# Reviewing a nanobody interface on a MazG domain

An isoleucine stands among aspartates and glutamates on a helical surface of the target, a nonpolar side chain in acidic company. The target is the NTP pyrophosphohydrolase MazG putative catalytic core domain-containing protein from Nitrosomonas, possibly a single domain of it, and the binder is a 126-residue nanobody.

Target sequence: MNELIQKVTTWAEERNLIAGSDPKIQTLKLISEAGKLSRSIANRKDCRNDVGDCFVVIIVLSAMDKYNIGEFIARSDLSKIDDDHDAISSFMYELWEEFGVLSDAINKGNPYRAILDDLLIILSGIARFYNYSLEECLEVAYHHIKD

Starting nanobody: QVQLQESGGGLVQAGGSLRLSCAASGSLSSYKAAGWYRQAPGKEREFVAGILRIGYTDYADSVKGRFTISRDNAKNTVYLQMNSLKPEDTAVYYCAVGGPEVGLSDMIEPRYAAYWGQGTQVTVSS

That isoleucine is target I121. Numbering is sequential along each chain, with no antibody scheme, and residues belong to the binder unless marked as the target's. All structures and binding outcomes here are computed, not measured. Each mutant is made from the incumbent, the best design so far, and compared with it.

## Across the binding loops

Modelling of K32Y+L52W against the target places it below the incumbent, here the starting design. CDR1 gives up a positive charge, and both it and CDR2 gain an aromatic ring. Neither design has a reliable pose, so contacts cannot explain the loss.

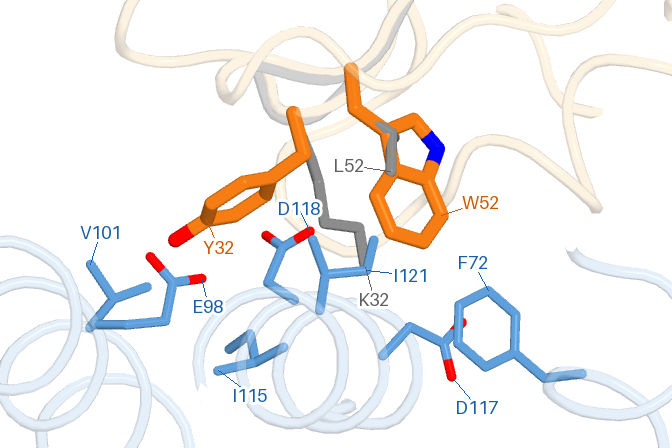
L52W and K32Y near target E98, D118 and I121, with the old binder laid onto the new pose, old side chains gray, new ones orange and target residues blue. In every panel, a dashed line is a polar contact in that particular model; some don't hold up in repeat predictions, and the text doesn't count them.

The predicted outcome of K32E+L52F+S105N for engagement of the target is a loss. Position 32 reverses charge, position 52 becomes aromatic and CDR3 gains an amide. An acidic surface might repel the glutamate, but the binder's placement remains too uncertain to tell.

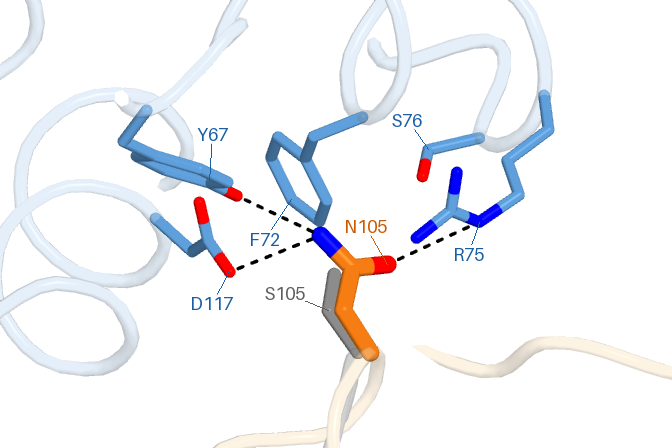
S105N near target Y67, F72 and D117, with the old binder laid onto the new pose.

The R53N+Y56W+G103H mutant is expected to bind less tightly than the incumbent. It removes a positive charge from CDR2 and adds bulk to both CDR2 and CDR3. Again there is no dependable pose to interpret, and the starting design stays.

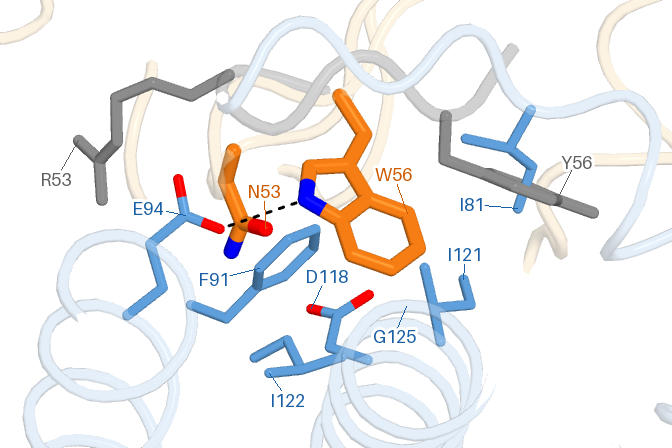
Y56W and R53N with target I81, F91, E94 and I121.

Modelling places T57A+G103A+S105R far above the incumbent, and a defined pose emerges. In CDR3, R105 forms a salt bridge with target D117, hydrogen-bonds to target Y67 and lies against target R113 and A114, although the like charge of target R75 is close. A103 also rests on target A114, while A57 in CDR2 makes no consistent contact.

Arginine offers reach and charge that serine lacks, and alanine may steady a loop that glycine leaves flexible. Either could contribute, but no replacement is tested alone. All three are carried forward.

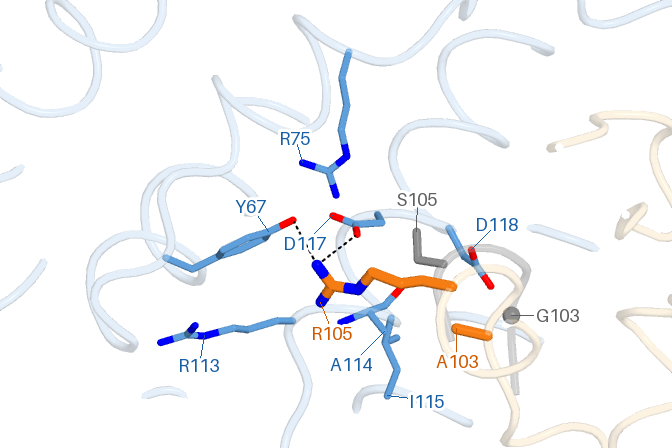
S105R and G103A with target Y67, R75, A114 and D117.

## Around target A114 and the acidic patch

For L52I+A103D+D106T, the computed outcome is a large loss. In the incumbent, L52 lies against target I121, A103 meets target A114, and D106 only grazes that alanine. The mutant has no trustworthy pose. Aspartate at 103 plausibly suits a small nonpolar contact poorly, especially near target D118, though the other replacements may also matter.

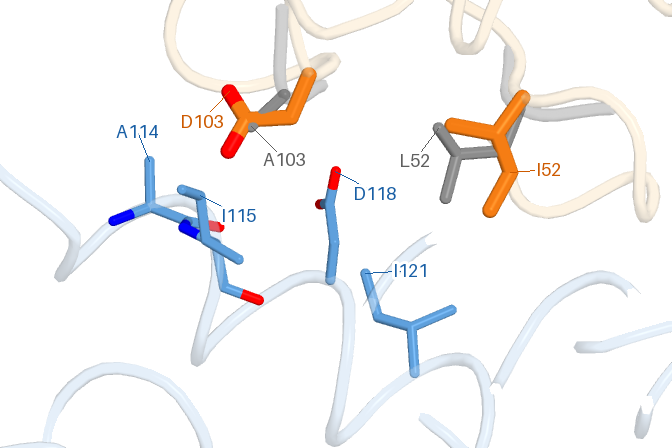
A103D and L52I near target A114, D118 and I121, with the mutant laid onto the earlier pose.

K32Y+A103N is predicted to bind far less tightly than the incumbent. K32 forms salt bridges with target E98 and D118, which a neutral tyrosine cannot reproduce, and asparagine brings a larger, polar group to the contact with target A114. The pose becomes uncertain, and either change could be responsible.

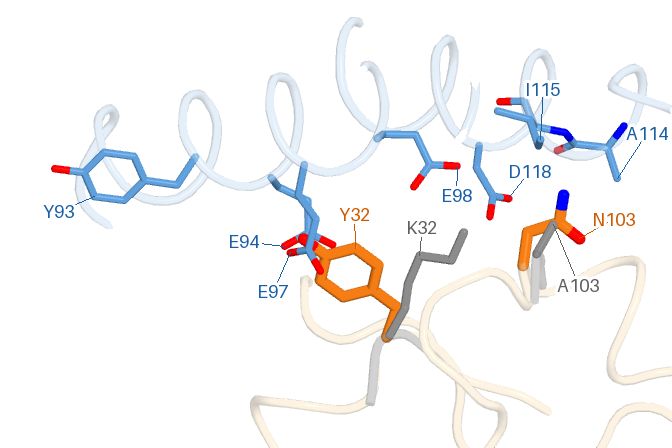
K32Y and A103N near target E98, A114 and D118, with the mutant laid onto the earlier pose.

The calculation puts R53H+I54V far below the incumbent. R53 pairs with target E94 and E97, while I54 nestles against target F91, E94, I121 and I122. The mutant cannot be placed reliably. Histidine is shorter than arginine and mostly neutral, and valine is a carbon smaller than isoleucine, so both charge pairing and nonpolar fit may suffer.

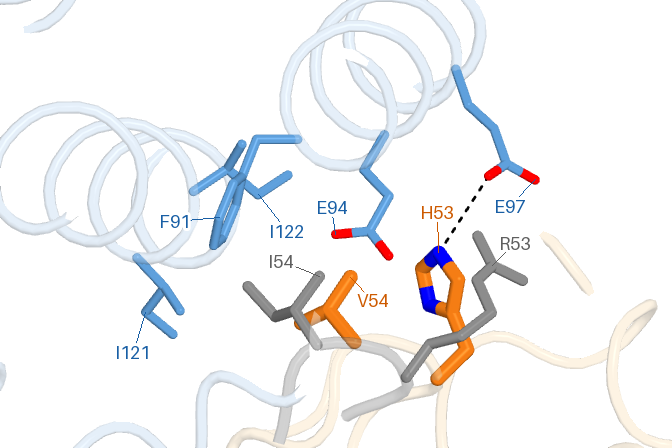
I54V and R53H with target F91, E94, E97, I121 and I122.

The predicted outcome of E101G+I108H is an improvement. Position 101 only brushes target V101 before and after, and position 108 has no lasting contact in either form. Elsewhere, K32 gains packing against target E98, and L52 against target D118. Removing a negative charge near an acidic surface may help, as may a change in CDR3 shape, but the direct contacts do not settle it. Both replacements join the incumbent.

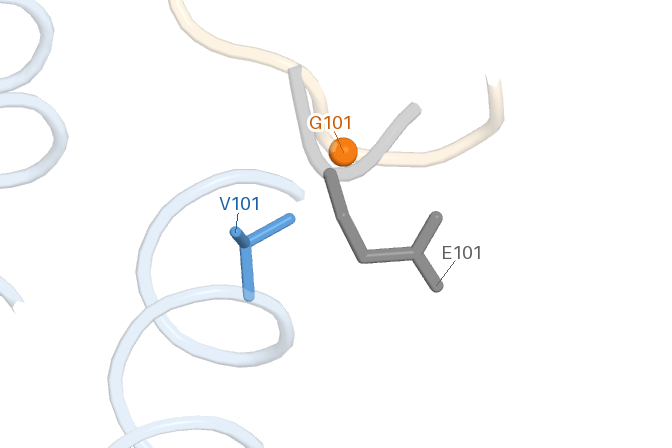
E101G beside target V101.

K32R+R53N is expected to bind far less tightly than the new incumbent. R32 keeps the salt bridges to target E98 and D118, though its packing moves from target E98 to E97. N53 still lies against target E94 and hydrogen-bonds to it, but the salt bridges from R53 to target E94 and E97 are gone. A neutral amide appears a poor substitute between these carboxylates, although a cost from K32R cannot be excluded.

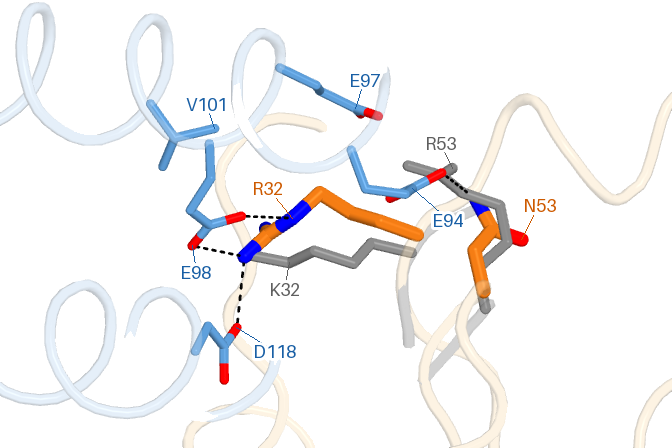
K32R and R53N with target E94, E97, E98 and D118.

## The CDR2 tip and the surface around target I121

Modelling ranks K32R+R53N+I54R far below the incumbent. This repeats the previous pair and also puts a charge where I54 fits against target H85, E94, I121 and I122. No credible pose remains. An arginine at 54 does not make up for the other changes, perhaps because its surroundings are largely nonpolar.

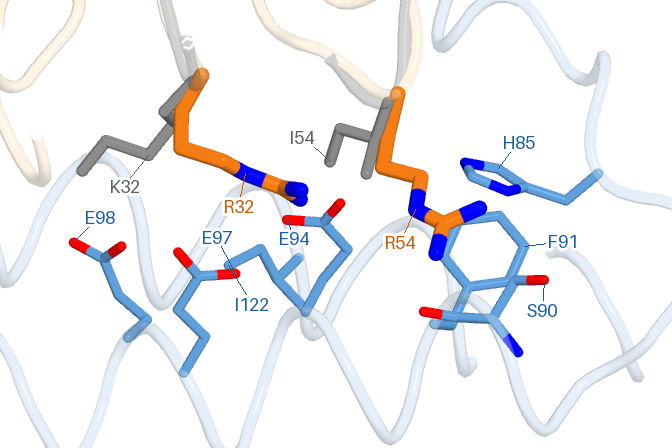
I54R and K32R near target F91, E94, E98 and I122, with the mutant laid onto the earlier pose.

For G55A+Y56M, predicted engagement falls sharply. A55 skims target D82, as glycine does. M56 keeps the tyrosine's contacts with target I81 and I121 but loses target L78. Such modest changes do not explain so large a loss. One possibility is that the CDR2 turn needs a backbone shape at 55 that glycine adopts more easily.

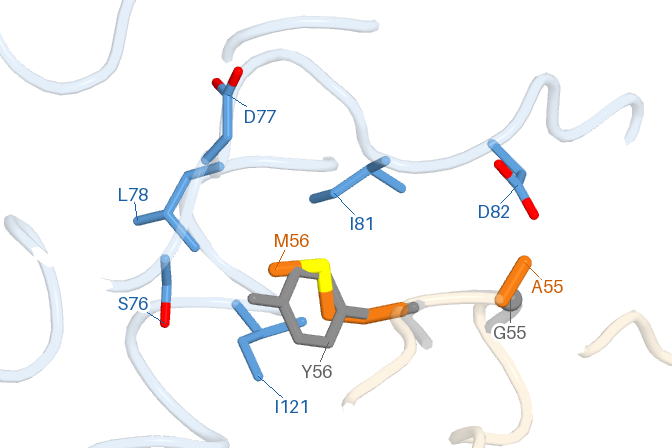
Y56M and G55A with target L78, I81, D82 and I121.

The R53P+G55S+A103H mutant is predicted to bind far more weakly than the incumbent. Proline removes the charge that pairs with target E94 and E97, serine replaces the glycine beside target D82, and histidine puts a ring where a methyl meets target A114. With no reliable pose, lost charge, loop strain and crowding all remain possible causes.

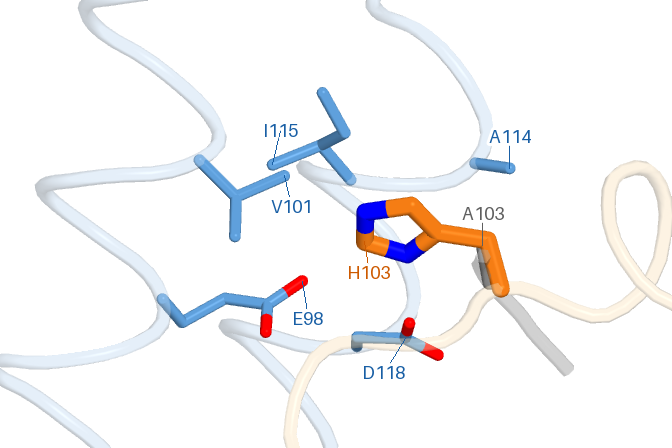
A103H with target E98, V101, A114, I115 and D118.

The calculation places I54L+A103L+L104N far below the incumbent. Leucine moves the branch point of the side chain facing target I121 and I122, and at 103 it adds bulk beside target A114. L104 has a backbone hydrogen bond to target D118, which asparagine could in principle keep. The mutant's pose is unresolved, but the result suggests that shape may matter as well as hydrophobicity.

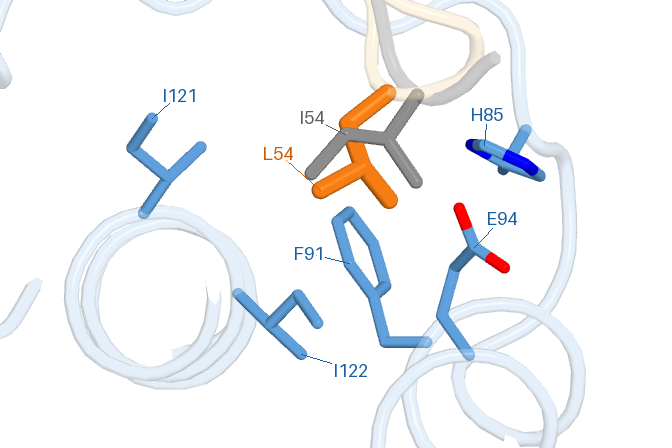
I54L with target H85, F91, E94, I121 and I122.

The computed outcome of I54L+Y56R+L104I is a large loss. Swapping isomers reshapes position 54, against target I122, and position 104, beside target D118. Arginine brings a charge to where Y56 meets the nonpolar target L78, I81 and I121. That looks an unfavorable setting for it, but without a dependable pose the effects cannot be separated.

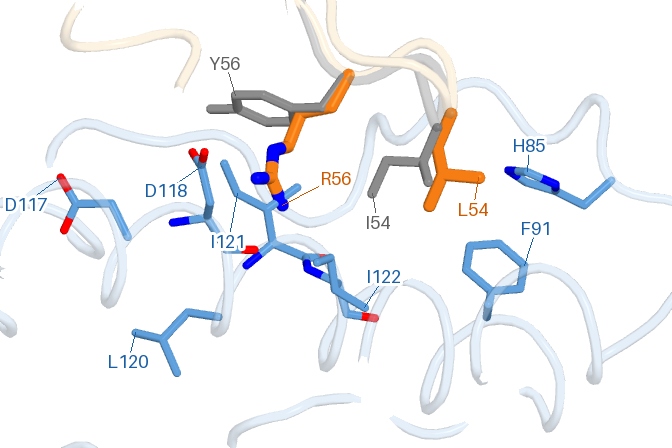
Y56R and I54L near target F91, D118, I121 and I122, with the mutant laid onto the earlier pose.

## The CDR2 strand and target R75 to D82

A33V+Y56G+G99P is expected to bind more tightly than the incumbent. Positions 33 and 99 make no persistent target contact before or after. G56 gives up the tyrosine's packing on target L78, I81 and I121, and only lightly touches target D77, I81 and I121. Its neighbors gain, however: A57 forms a backbone-to-backbone hydrogen bond with target D77, and D58 rests on target F72 and forms a salt bridge with target R75.

Removing the ring may let the strand approach the target loop, while V33 and P99 may shape the binder from within. All three are kept, with the credit shared.

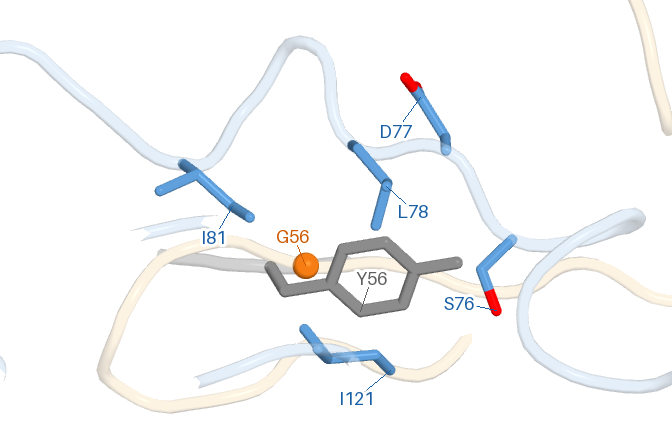
Y56G with target D77, L78, I81 and I121.

Modelling puts G56Q+D58L far below this incumbent, and the pose is no longer well defined. Leucine cannot replace the salt bridge from D58 to target R75, even if it might suit target F72. Glutamine restores bulk at 56, which could hinder the strand's close approach to target D77.

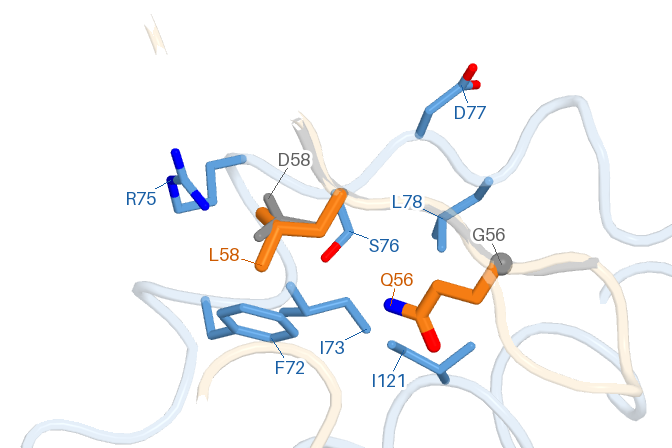
G56Q and D58L near target F72, R75 and D77, with the mutant laid onto the earlier pose.

For I54V+D58P+Y59W, the prediction is a large loss of engagement. V54 still meets target F91 and E94, but loses target I121 and I122 and the backbone hydrogen bond with target D82. P58 lies against target F72, S76 and I121 without the salt bridge to target R75. W59 leans on target R75, whereas Y59 has a backbone hydrogen bond to it and rests on target D77.

Elsewhere, A57 loses its bond to target D77, K32 its packing on target E98 and L104 its packing on target F72, while R105 gains target R113. The new packing apparently cannot offset the disrupted polar contacts along CDR2.

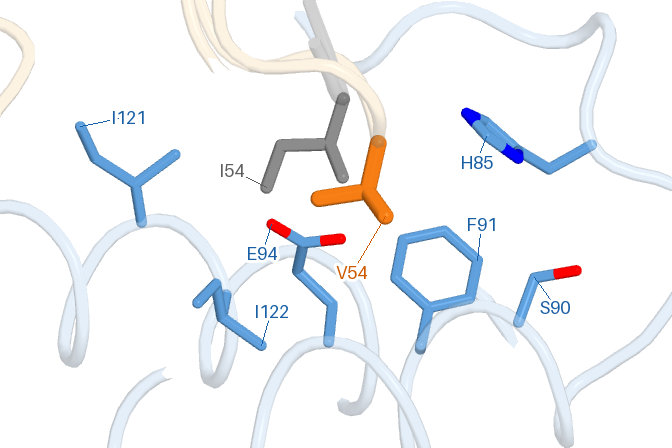
I54V with target F91, E94, I121 and I122.

G55A+D58Y is predicted to bind far less tightly than the incumbent, and the pose shifts. Where G55 only brushes target D77, K80 and I81, A55 sits against target H85, S90 and F91, with a backbone hydrogen bond to target E94. Y58 meets target S76 in place of target F72 and R75.

I54 trades target I121 for target S90, R53 loses its salt bridge to target E94, K32 loses packing on target E98, and R105 nears the like charge of target R75. The contacts gained at 55 thus seem to come at the expense of the wider interface.

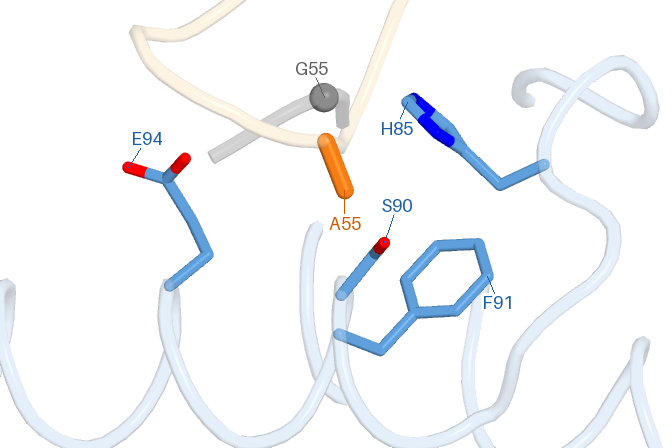
G55A near target H85, S90, F91 and E94, with the old binder laid onto the new pose.

## The whole interface

The best design carries T57A+G103A+S105R, E101G+I108H and A33V+Y56G+G99P. It has a confidently modelled interface, and its predicted binding is far better than that of the start.

Final nanobody: QVQLQESGGGLVQAGGSLRLSCAASGSLSSYKVAGWYRQAPGKEREFVAGILRIGGADYADSVKGRFTISRDNAKNTVYLQMNSLKPEDTAVYYCAVGPPGVALRDMHEPRYAAYWGQGTQVTVSS

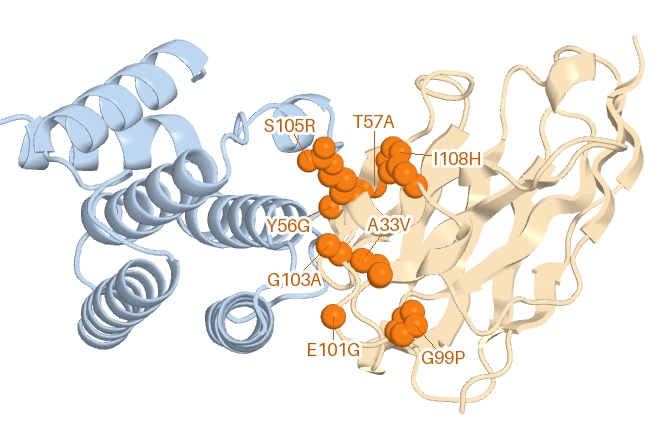
The whole final complex, with the target pale blue, the binder pale orange and side chains that differ from the start as orange spheres.

The predictions favor long, positive side chains matched to particular acids: K32 to target E98 and D118, R53 to target E94 and E97, and R105 to target D117, with further contacts to target Y67 and F72. Target R75 calls for the opposite charge, supplied by D58 and framework D61. Framework K64 hydrogen-bonds to that arginine's backbone despite their like charges.

Among these charges, the models favor closely fitted nonpolar side chains. L52 and I54 cover target I121, with I54 also reaching target F91 and I122. L104 lies on target F72, and the small A103 meets target A114. Along target R75 to D82, the favored CDR2 has glycines at 55 and 56 and backbone hydrogen bonds from I54, A57 and Y59.

The predictions argue against removing the charge at 32, 53 or 58, reshaping I54, adding a side chain at 55, or going larger than alanine at 103. Each caution is inferred from mutants with several replacements. Overall, the modelled preference is for matched charges around a compact nonpolar center, with small residues where the binder's backbone runs close to the target.